An acidic protein surface broken up by hydrophobic side chains sets a binder two jobs: pairing with exposed carboxylates, which are costly to pull out of water, and covering the greasy spots between them. Here that surface belongs to a Rieske domain-containing protein from an Acidobacteriota bacterium, and the binder is an antibody Fv. Every structure and outcome is computed, with no experimental measurement behind it.

Target: MAGNYQELQAKMTWFKAATLDQLKERKKALVCIQGLDILIVYDSGTVHALENICSHEDASLFEGCIEGDDILCPLHSWRFNYKTGSCLTGDDFDLPVYKTKIVNNTIWVDVEE

Starting binder: VH: QVQLVQSGAEVKKPGSSVKVSCKASGGTFSGLGISWVRQAPGQGLEWMGWINPSRGKTNYAQKFQGRVIITADESSNTAYMELNSLKSEDTAVYYCAKPDTVTLFGGRRTSPYGLAIWGQGTMVTVSS VL: DIVLTQTPLSLPVSLGDQASISCRSSQSLDNIFIANTIHWYLQKPGQSPKLLIYKISFRLSGVPDRFSGSGSGTDFTLKISRVEAEDLGVYFCSQSSYSPPSTFGAGTKLELK

Co-folded model of the target and the binder:
Amino acid sequence: MAGNYQELQAKMTWFKAATLDQLKERKKALVCIQGLDILIVYDSGTVHALENICSHEDASLFEGCIEGDDILCPLHSWRFNYKTGSCLTGDDFDLPVYKTKIVNNTIWVDVEE
Amino acid sequence: QVQLVQSGAEVKKPGSSVKVSCKASGGTFSGLGISWVRQAPGQGLEWMGWINPSRGKTNYAQKFQGRVIITADESSNTAYMELNSLKSEDTAVYYCAKPDTVTLFGGRRTSPYGLAIWGQGTMVTVSS
Amino acid sequence: DIVLTQTPLSLPVSLGDQASISCRSSQSLDNIFIANTIHWYLQKPGQSPKLLIYKISFRLSGVPDRFSGSGSGTDFTLKISRVEAEDLGVYFCSQSSYSPPSTFGAGTKLELK
Repeated sequence: MAGNYQELQAKMTWFKAATLDQLKERKKALVCIQGLDILIVYDSGTVHALENICSHEDASLFEGCIEGDDILCPLHSWRFNYKTGSCLTGDDFDLPVYKTKIVNNTIWVDVEE
Repeated sequence: QVQLVQSGAEVKKPGSSVKVSCKASGGTFSGLGISWVRQAPGQGLEWMGWINPSRGKTNYAQKFQGRVIITADESSNTAYMELNSLKSEDTAVYYCAKPDTVTLFGGRRTSPYGLAIWGQGTMVTVSS
Repeated sequence: DIVLTQTPLSLPVSLGDQASISCRSSQSLDNIFIANTIHWYLQKPGQSPKLLIYKISFRLSGVPDRFSGSGSGTDFTLKISRVEAEDLGVYFCSQSSYSPPSTFGAGTKLELK
């Protein structure tokens, strides 16, 4: 009986990332969660999380510019929708996205695959 | 895997300049750029500056501002560090180094940010 | 400018000892908008530095698990659980993010008694 409890224990996949107030002022933040580089973007009351490493040539998207619903890679201006991870510049370059939630003033990110 | 190969050792007189090259093979520096780090004999590591070759952006440590010029030639996949107005205190091994990216299980990618890939070093001796 | 202070500067050990090296930052590194973090390097005589630990606690592939990193805020530590001959050399801590500037600690020489 005791061994089965350990096997049924759910893995923690939700992690605290930032506060909503911090993100409203800065528009984006970069966090390391479980070794993952996660770009967090604030957009009009919503928060989105995606892989920070540009799939084209490994630039940091945190160093890029936000234009509308897109984050532009600072290297060659490759364009990614930060809500969906879709690459608008090339095929097969989409980025992983992560689920988010806001509890009180805290932003949480789910790193479960 | 990316390898960084640097130009050979140099002996220089005070007041002259040195230009060290760093050639990448098996990849490029364009994603996260490339740094130059020096080490005087028996001393620690000293970050000098950095370039992102595709954007032509540079950043120099304040100590070297005005004396160091870091450039890159994307067609030859080579970065250069030029140090001017050499003094005996500039005697050191000069390294180029860059971050790498790693792919985790599940295809997720991360960068250590740390300098994972180093050149072999170039000894520069400044003496009369 | 972030200054890193390493202690001790020299650490004499016997093979099999546990070793502990401290790196103290002049500023807290808990700022998600700057994304600065701590890395650890080993430099053996006549060799280029080798990255061992990145983002405080993550071992680069091929680094033995006897190496561990920890810390937060301003205080960071590298530990070696059982020193082997191949571990001797100079250890540097460094801070960086995706973009410059970067700094190094002065180094800690791990050497036999």

Numbering runs sequentially along each chain. Each variant is compared with the baseline, the best design so far.

The first variant is heavy-chain Ser54Gly + Asp100Glu. Ser54, in CDR-H2, rests on target Leu75, while Asp100, in CDR-H3, has no stable target contact. Here is what the pair does: it raises predicted affinity, and becomes the baseline. Gly54 only grazes Leu75 and Glu100 stays unengaged, but heavy-chain Arg55 gains a salt bridge to target Glu63. Glycine may let CDR-H2 settle differently, though neither mutation is tested alone.

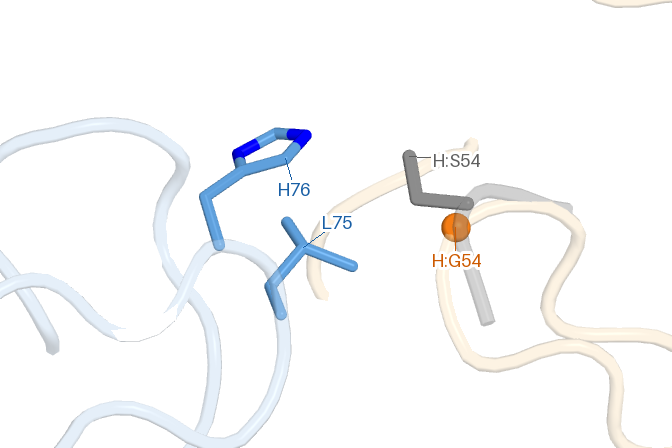
Heavy-chain Ser54Gly near target Leu75 and His76, with the old side chain gray, the new one orange and target residues blue. Each close-up shows one of several predicted models, with close polar atoms joined by dashes; a bond that most other predictions lack is treated as absent in the text.

Next comes heavy-chain Gly54Ser + light-chain Thr37Pro. Gly54 skims target Leu75, and Thr37, in CDR-L1, makes no lasting target contact. The modelled grip loosens, so the baseline stays. Serine regains its packing on Leu75 and proline is unengaged, while light-chain Ala35 loses target Leu30. Either the loss of glycine or a proline-distorted CDR-L1 could be responsible.

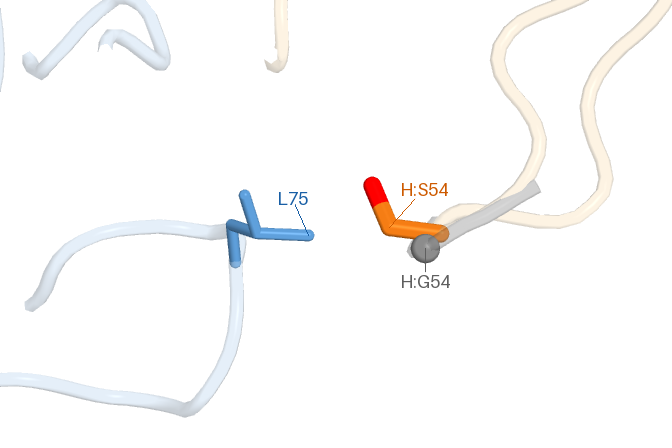
Heavy-chain Gly54Ser beside target Leu75.

Heavy-chain Arg108Met + Thr110Tyr alters CDR-H3. Arg108 lies against target Leu36, Pro96 and Tyr98; Thr110 hydrogen-bonds to the backbone of target Gly35 and to both backbone and side chain of Asp37. With these in place, the binder is predicted to bind worse, and both are dropped. Methionine retains Leu36 and Tyr98, but tyrosine merely leans on Leu36. Losing threonine's close-range hydrogen bonds is a likely cost, though removing arginine's charge may contribute.

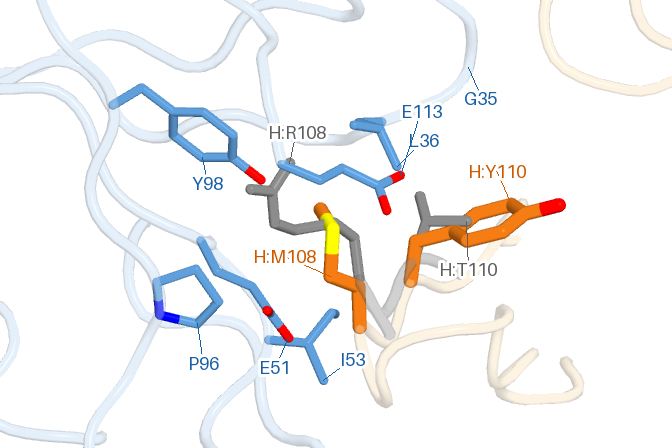
Heavy-chain Arg108Met + Thr110Tyr among target Gly35, Leu36, Glu51, Ile53, Pro96, Tyr98 and Glu113.

Heavy-chain Arg109Lys changes a CDR-H3 residue that forms a salt bridge with target Asp58 and hydrogen-bonds through its backbone to Glu51. Predicted affinity is essentially unchanged, and arginine stays. Lysine preserves both interactions and packs on target Ile53, suggesting that either long, positive side chain can serve.

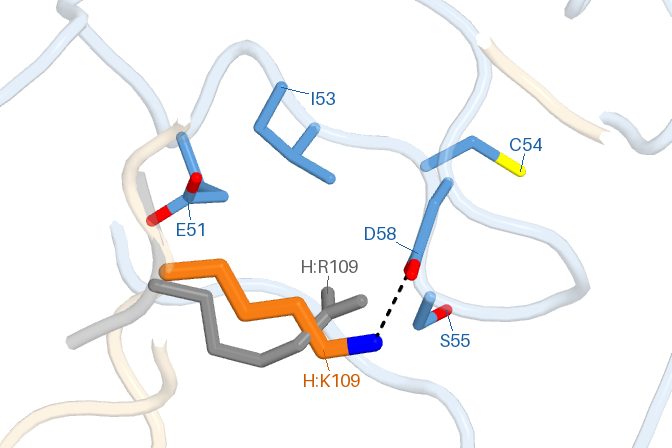
Heavy-chain Arg109Lys with target Glu51, Ile53, Cys54, Ser55 and Asp58.

Heavy-chain Leu104Asn replaces a CDR-H3 leucine nestled against target Leu36. The computed grip neither tightens nor loosens, so leucine is retained. Asparagine hardly reaches Leu36, which implies that this hydrophobic contact contributes little.

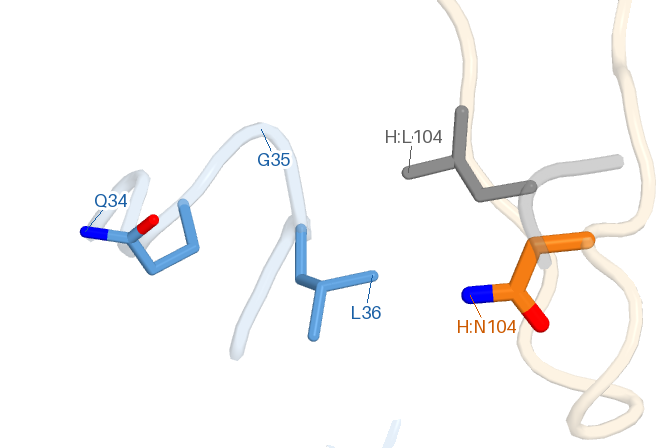
Heavy-chain Leu104Asn near target Gln34, Gly35 and Leu36.

Light-chain Ala35Pro acts on CDR-L1, where alanine sits against target Leu30. With proline in place, the binder is expected to bind about as well, and the baseline stands. Proline makes the same contact, apparently one small nonpolar residue standing in for another.

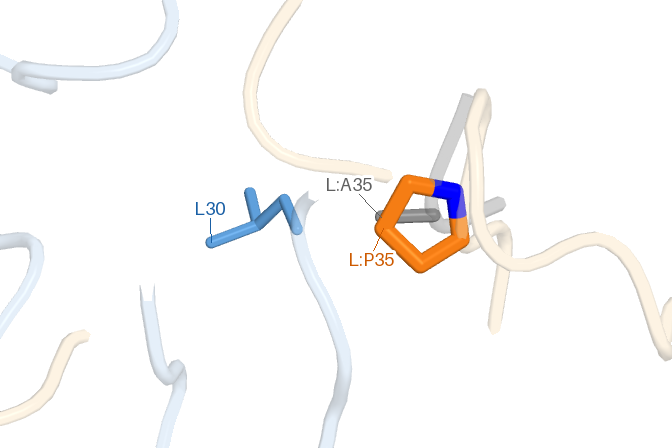
Light-chain Ala35Pro beside target Leu30.

In heavy-chain Ser30Ala + Pro112Thr, the CDR-H1 serine brushes target Glu57 and the CDR-H3 proline has no steady partner on the target. The pair raises predicted affinity and is carried forward. Ala30 lightly touches Glu57 and Leu75, and Thr112 remains unengaged, but heavy-chain Phe105 now packs on target Leu36 and Glu113. Removing proline may let CDR-H3 lie closer, although the mutations are not separated.

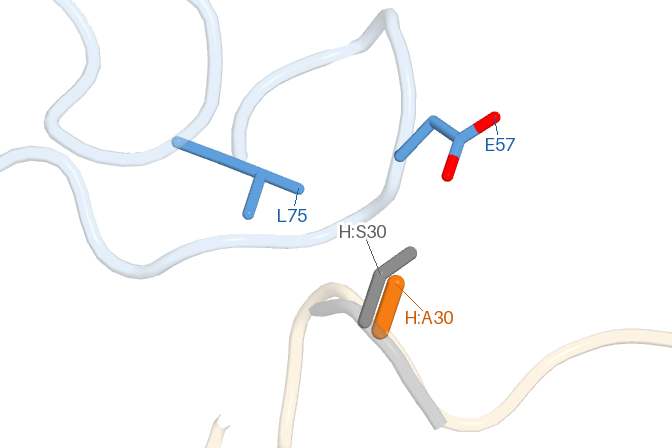
Heavy-chain Ser30Ala near target Glu57 and Leu75.

Heavy-chain Gly31Leu + Thr101Ser follows. Gly31, in CDR-H1, shares a backbone-to-backbone hydrogen bond with target Glu57; Thr101, in CDR-H3, packs against and hydrogen-bonds to Asp58. The modelled grip loosens sharply, and the variant is set aside. Leucine presses on Asp58, serine scarcely touches it, and neither hydrogen bond survives. A bulky side chain probably prevents the close backbone approach glycine allows, while serine lacks threonine's methyl for packing.

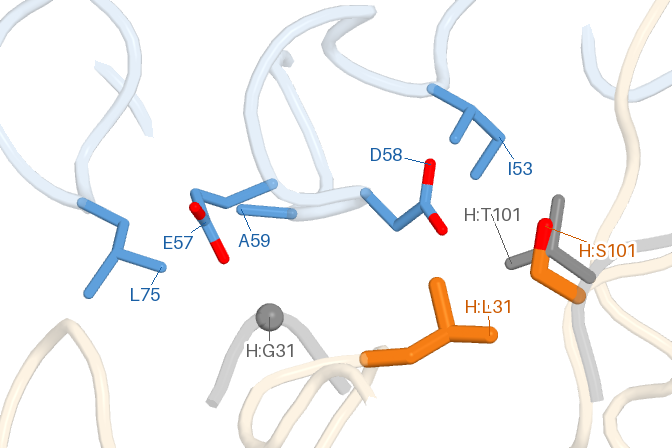
Heavy-chain Gly31Leu + Thr101Ser among target Ile53, Glu57, Asp58, Ala59 and Leu75.

Heavy-chain Ala30Ser + Phe105Tyr changes an alanine grazing target Glu57 and Leu75, and a CDR-H3 phenylalanine lying on Gln34, Leu36 and Glu113. The binder is predicted to bind much as before, so the baseline holds. Serine brushes Glu57 and Asp58, and tyrosine keeps only Glu113. This hints that the preceding gain owes more to Thr112 than to Ala30, and that Phe105's packing is dispensable.

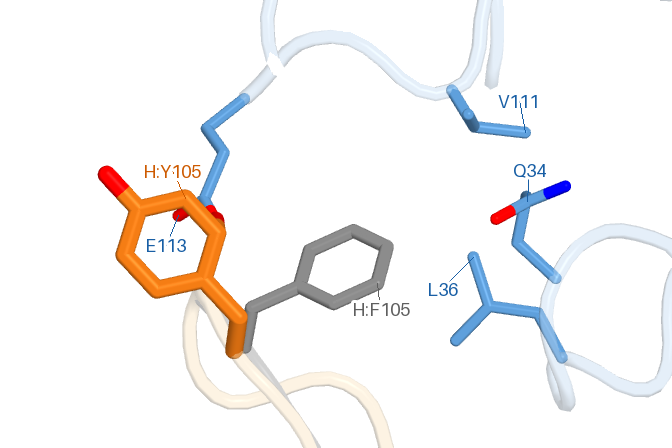
Heavy-chain Phe105Tyr with target Gln34, Leu36, Val111 and Glu113.

Light-chain Ala35Pro returns on the current baseline, where alanine only skims target Leu30. This time it raises predicted affinity, and joins the baseline. Proline lightly touches Leu30 and Cys32, too little to explain the gain. It may stiffen CDR-L1 usefully, but its earlier neutral showing suggests that any benefit depends on the surrounding design.

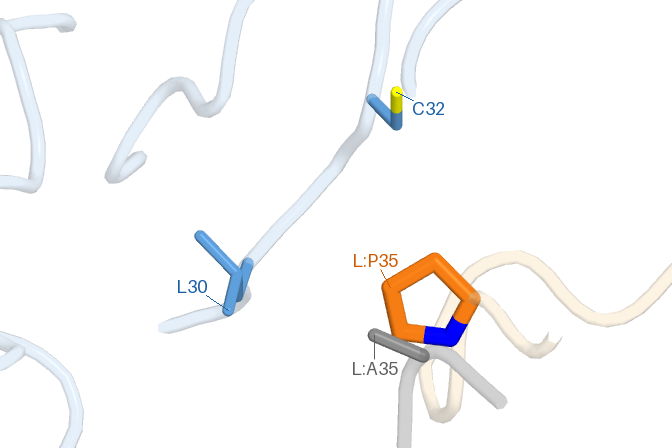
Light-chain Ala35Pro near target Leu30 and Cys32.

Heavy-chain Thr101Tyr + Thr110Tyr replaces the threonines that hydrogen-bond to target Asp58 and to Gly35 and Asp37, respectively. The predicted grip loosens drastically, and both threonines stay. The complex cannot be modelled reliably, so no new contacts can be described. Aromatic rings may simply be too large where CDR-H3 approaches the target so closely.

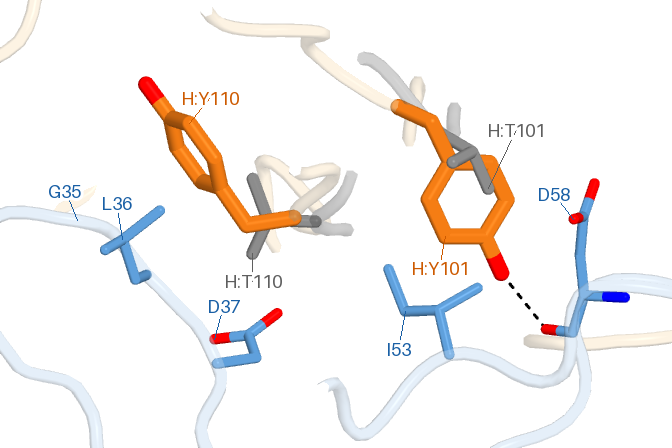
Heavy-chain Thr101Tyr + Thr110Tyr with target Gly35, Leu36, Asp37, Ile53 and Asp58.

In heavy-chain Thr28Gly + Thr101Val, the CDR-H1 threonine just reaches target Glu57, and Thr101 packs and hydrogen-bonds at Asp58. With both mutations, expected binding is about the same, and neither is kept. Gly28 has no stable contact, while valine packs on target Ile53 and Asp58. Valine matches threonine's shape without its hydroxyl, so a compact, branched side chain may matter more here than the hydrogen bond.

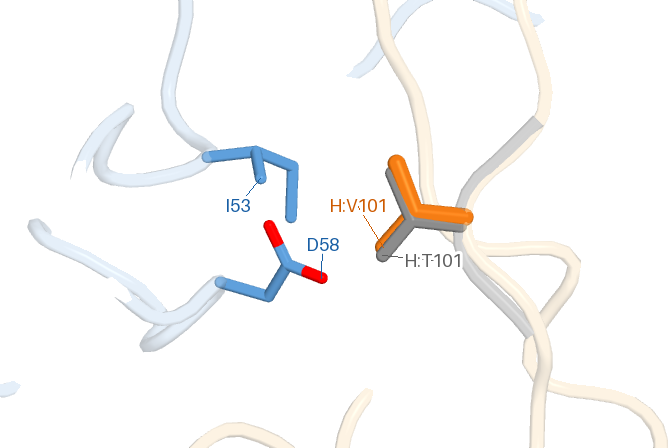
Heavy-chain Thr101Val beside target Ile53 and Asp58.

Heavy-chain Arg55Lys + Phe105Tyr comes next. Arg55 packs on target Glu63 and Pro74, and engages Glu63 through a salt bridge and a hydrogen bond to its backbone; Phe105 covers Gln34, Leu36 and Glu113. Predicted affinity holds level, leaving the baseline unchanged. Lysine keeps the hydrogen bond and Pro74 but loses the salt bridge, and tyrosine has no persistent contact. Neither lost interaction appears essential.

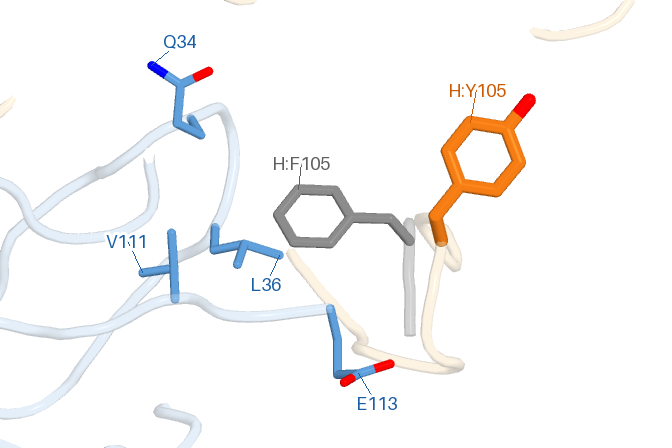
Heavy-chain Phe105Tyr near target Gln34, Leu36, Val111 and Glu113.

In heavy-chain Ala30Ser + Tyr113His, alanine now rests on target Leu75, and the CDR-H3 tyrosine packs against and hydrogen-bonds to Asp37. The computed grip tightens, giving a new baseline. Serine packs on target Asp58, and histidine keeps both interactions with Asp37. Heavy-chain Thr110 gains packing on Leu36, while Ser111 loses its backbone bond to Asp37. The smaller ring may fit better beside the carboxylate; Ala30Ser brought no gain in its earlier pairing, but histidine is not tested alone.

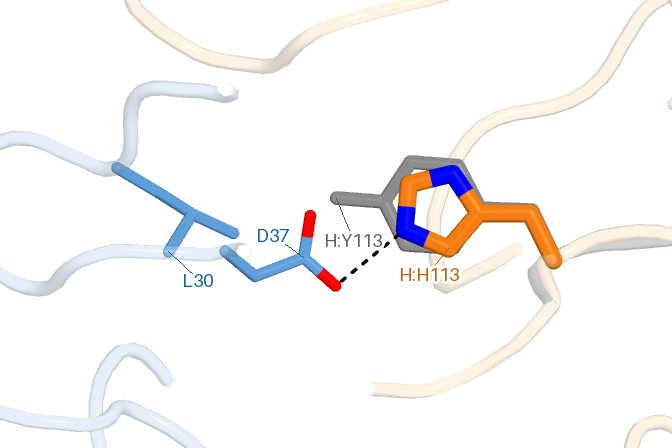
Heavy-chain Tyr113His with target Leu30 and Asp37.

Heavy-chain Gly54Arg + light-chain Tyr98Trp changes the glycine skimming target Leu75 and a CDR-L3 tyrosine that lies across Leu30, Ser60, Phe62 and Glu63, hydrogen-bonding to Glu63. The binder is predicted to bind worse, so neither is adopted. Arginine packs on Leu75 and hydrogen-bonds to target His76; tryptophan preserves the packing but loses the bond to Glu63. That loss may outweigh the added contacts, or position 54 may again prefer glycine.

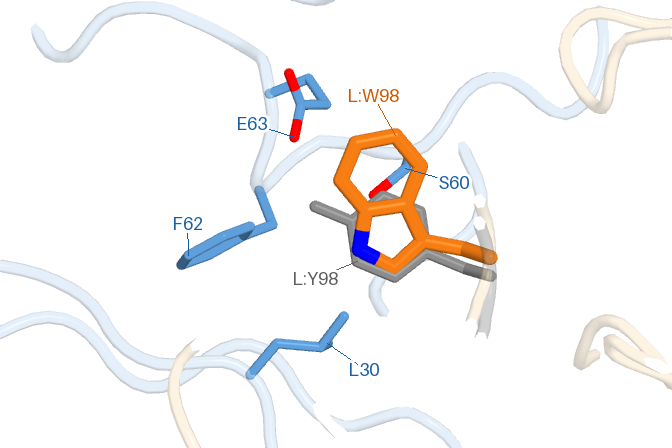
Light-chain Tyr98Trp against target Leu30, Ser60, Phe62 and Glu63.

The best design overall carries heavy-chain Ser54Gly + Asp100Glu + Pro112Thr + Tyr113His and light-chain Ala35Pro, with heavy-chain position 30 back to serine. It is predicted to bind far better than the starting binder, with a confidently modelled interface.

Final binder: VH: QVQLVQSGAEVKKPGSSVKVSCKASGGTFSGLGISWVRQAPGQGLEWMGWINPGRGKTNYAQKFQGRVIITADESSNTAYMELNSLKSEDTAVYYCAKPETVTLFGGRRTSTHGLAIWGQGTMVTVSS VL: DIVLTQTPLSLPVSLGDQASISCRSSQSLDNIFIPNTIHWYLQKPGQSPKLLIYKISFRLSGVPDRFSGSGSGTDFTLKISRVEAEDLGVYFCSQSSYSPPSTFGAGTKLELK

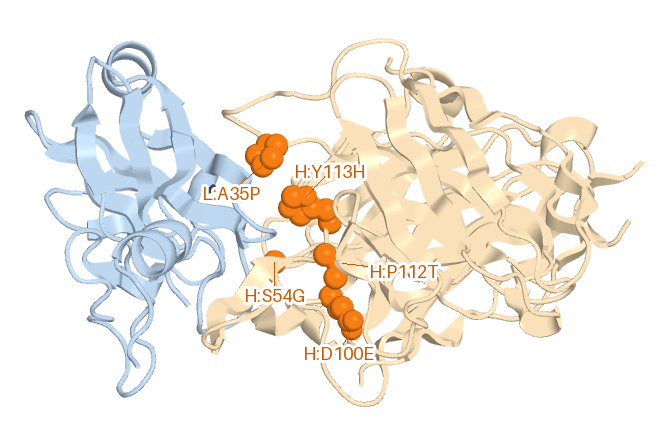
The whole final complex, with the target pale blue, the binder pale orange and side chains that differ from the start as orange spheres.

The predictions favor a binder that meets this target's carboxylates with close-fitting polar groups. Target Asp37 is held by heavy-chain Thr110 and His113 and by a salt bridge from light-chain Lys55. Target Asp58 suits arginine or lysine at heavy-chain 109 and a small branched residue, threonine or valine, at 101. Heavy-chain Gly31 allows backbone pairing with target Glu57, while target Glu63 meets heavy-chain Arg55 and Lys57 and the hydroxyl of light-chain Tyr98.

Nonpolar cover comes from light-chain Ile32, Phe33 and Pro35 around target Ala18, Ala29 and Leu30, and from heavy-chain Arg108 lying along target Leu36 and Tyr98. Heavy-chain 104 and 105 tolerate more polar replacements. The favored designs also carry heavy-chain Gly54, Glu100 and Thr112, which may act through loop shape, since they hardly contact the target. On the evidence of paired mutations, the changes to avoid are bulk at heavy-chain 31, 101 and 110, a side chain at heavy-chain 54, and loss of the hydroxyl at light-chain 98.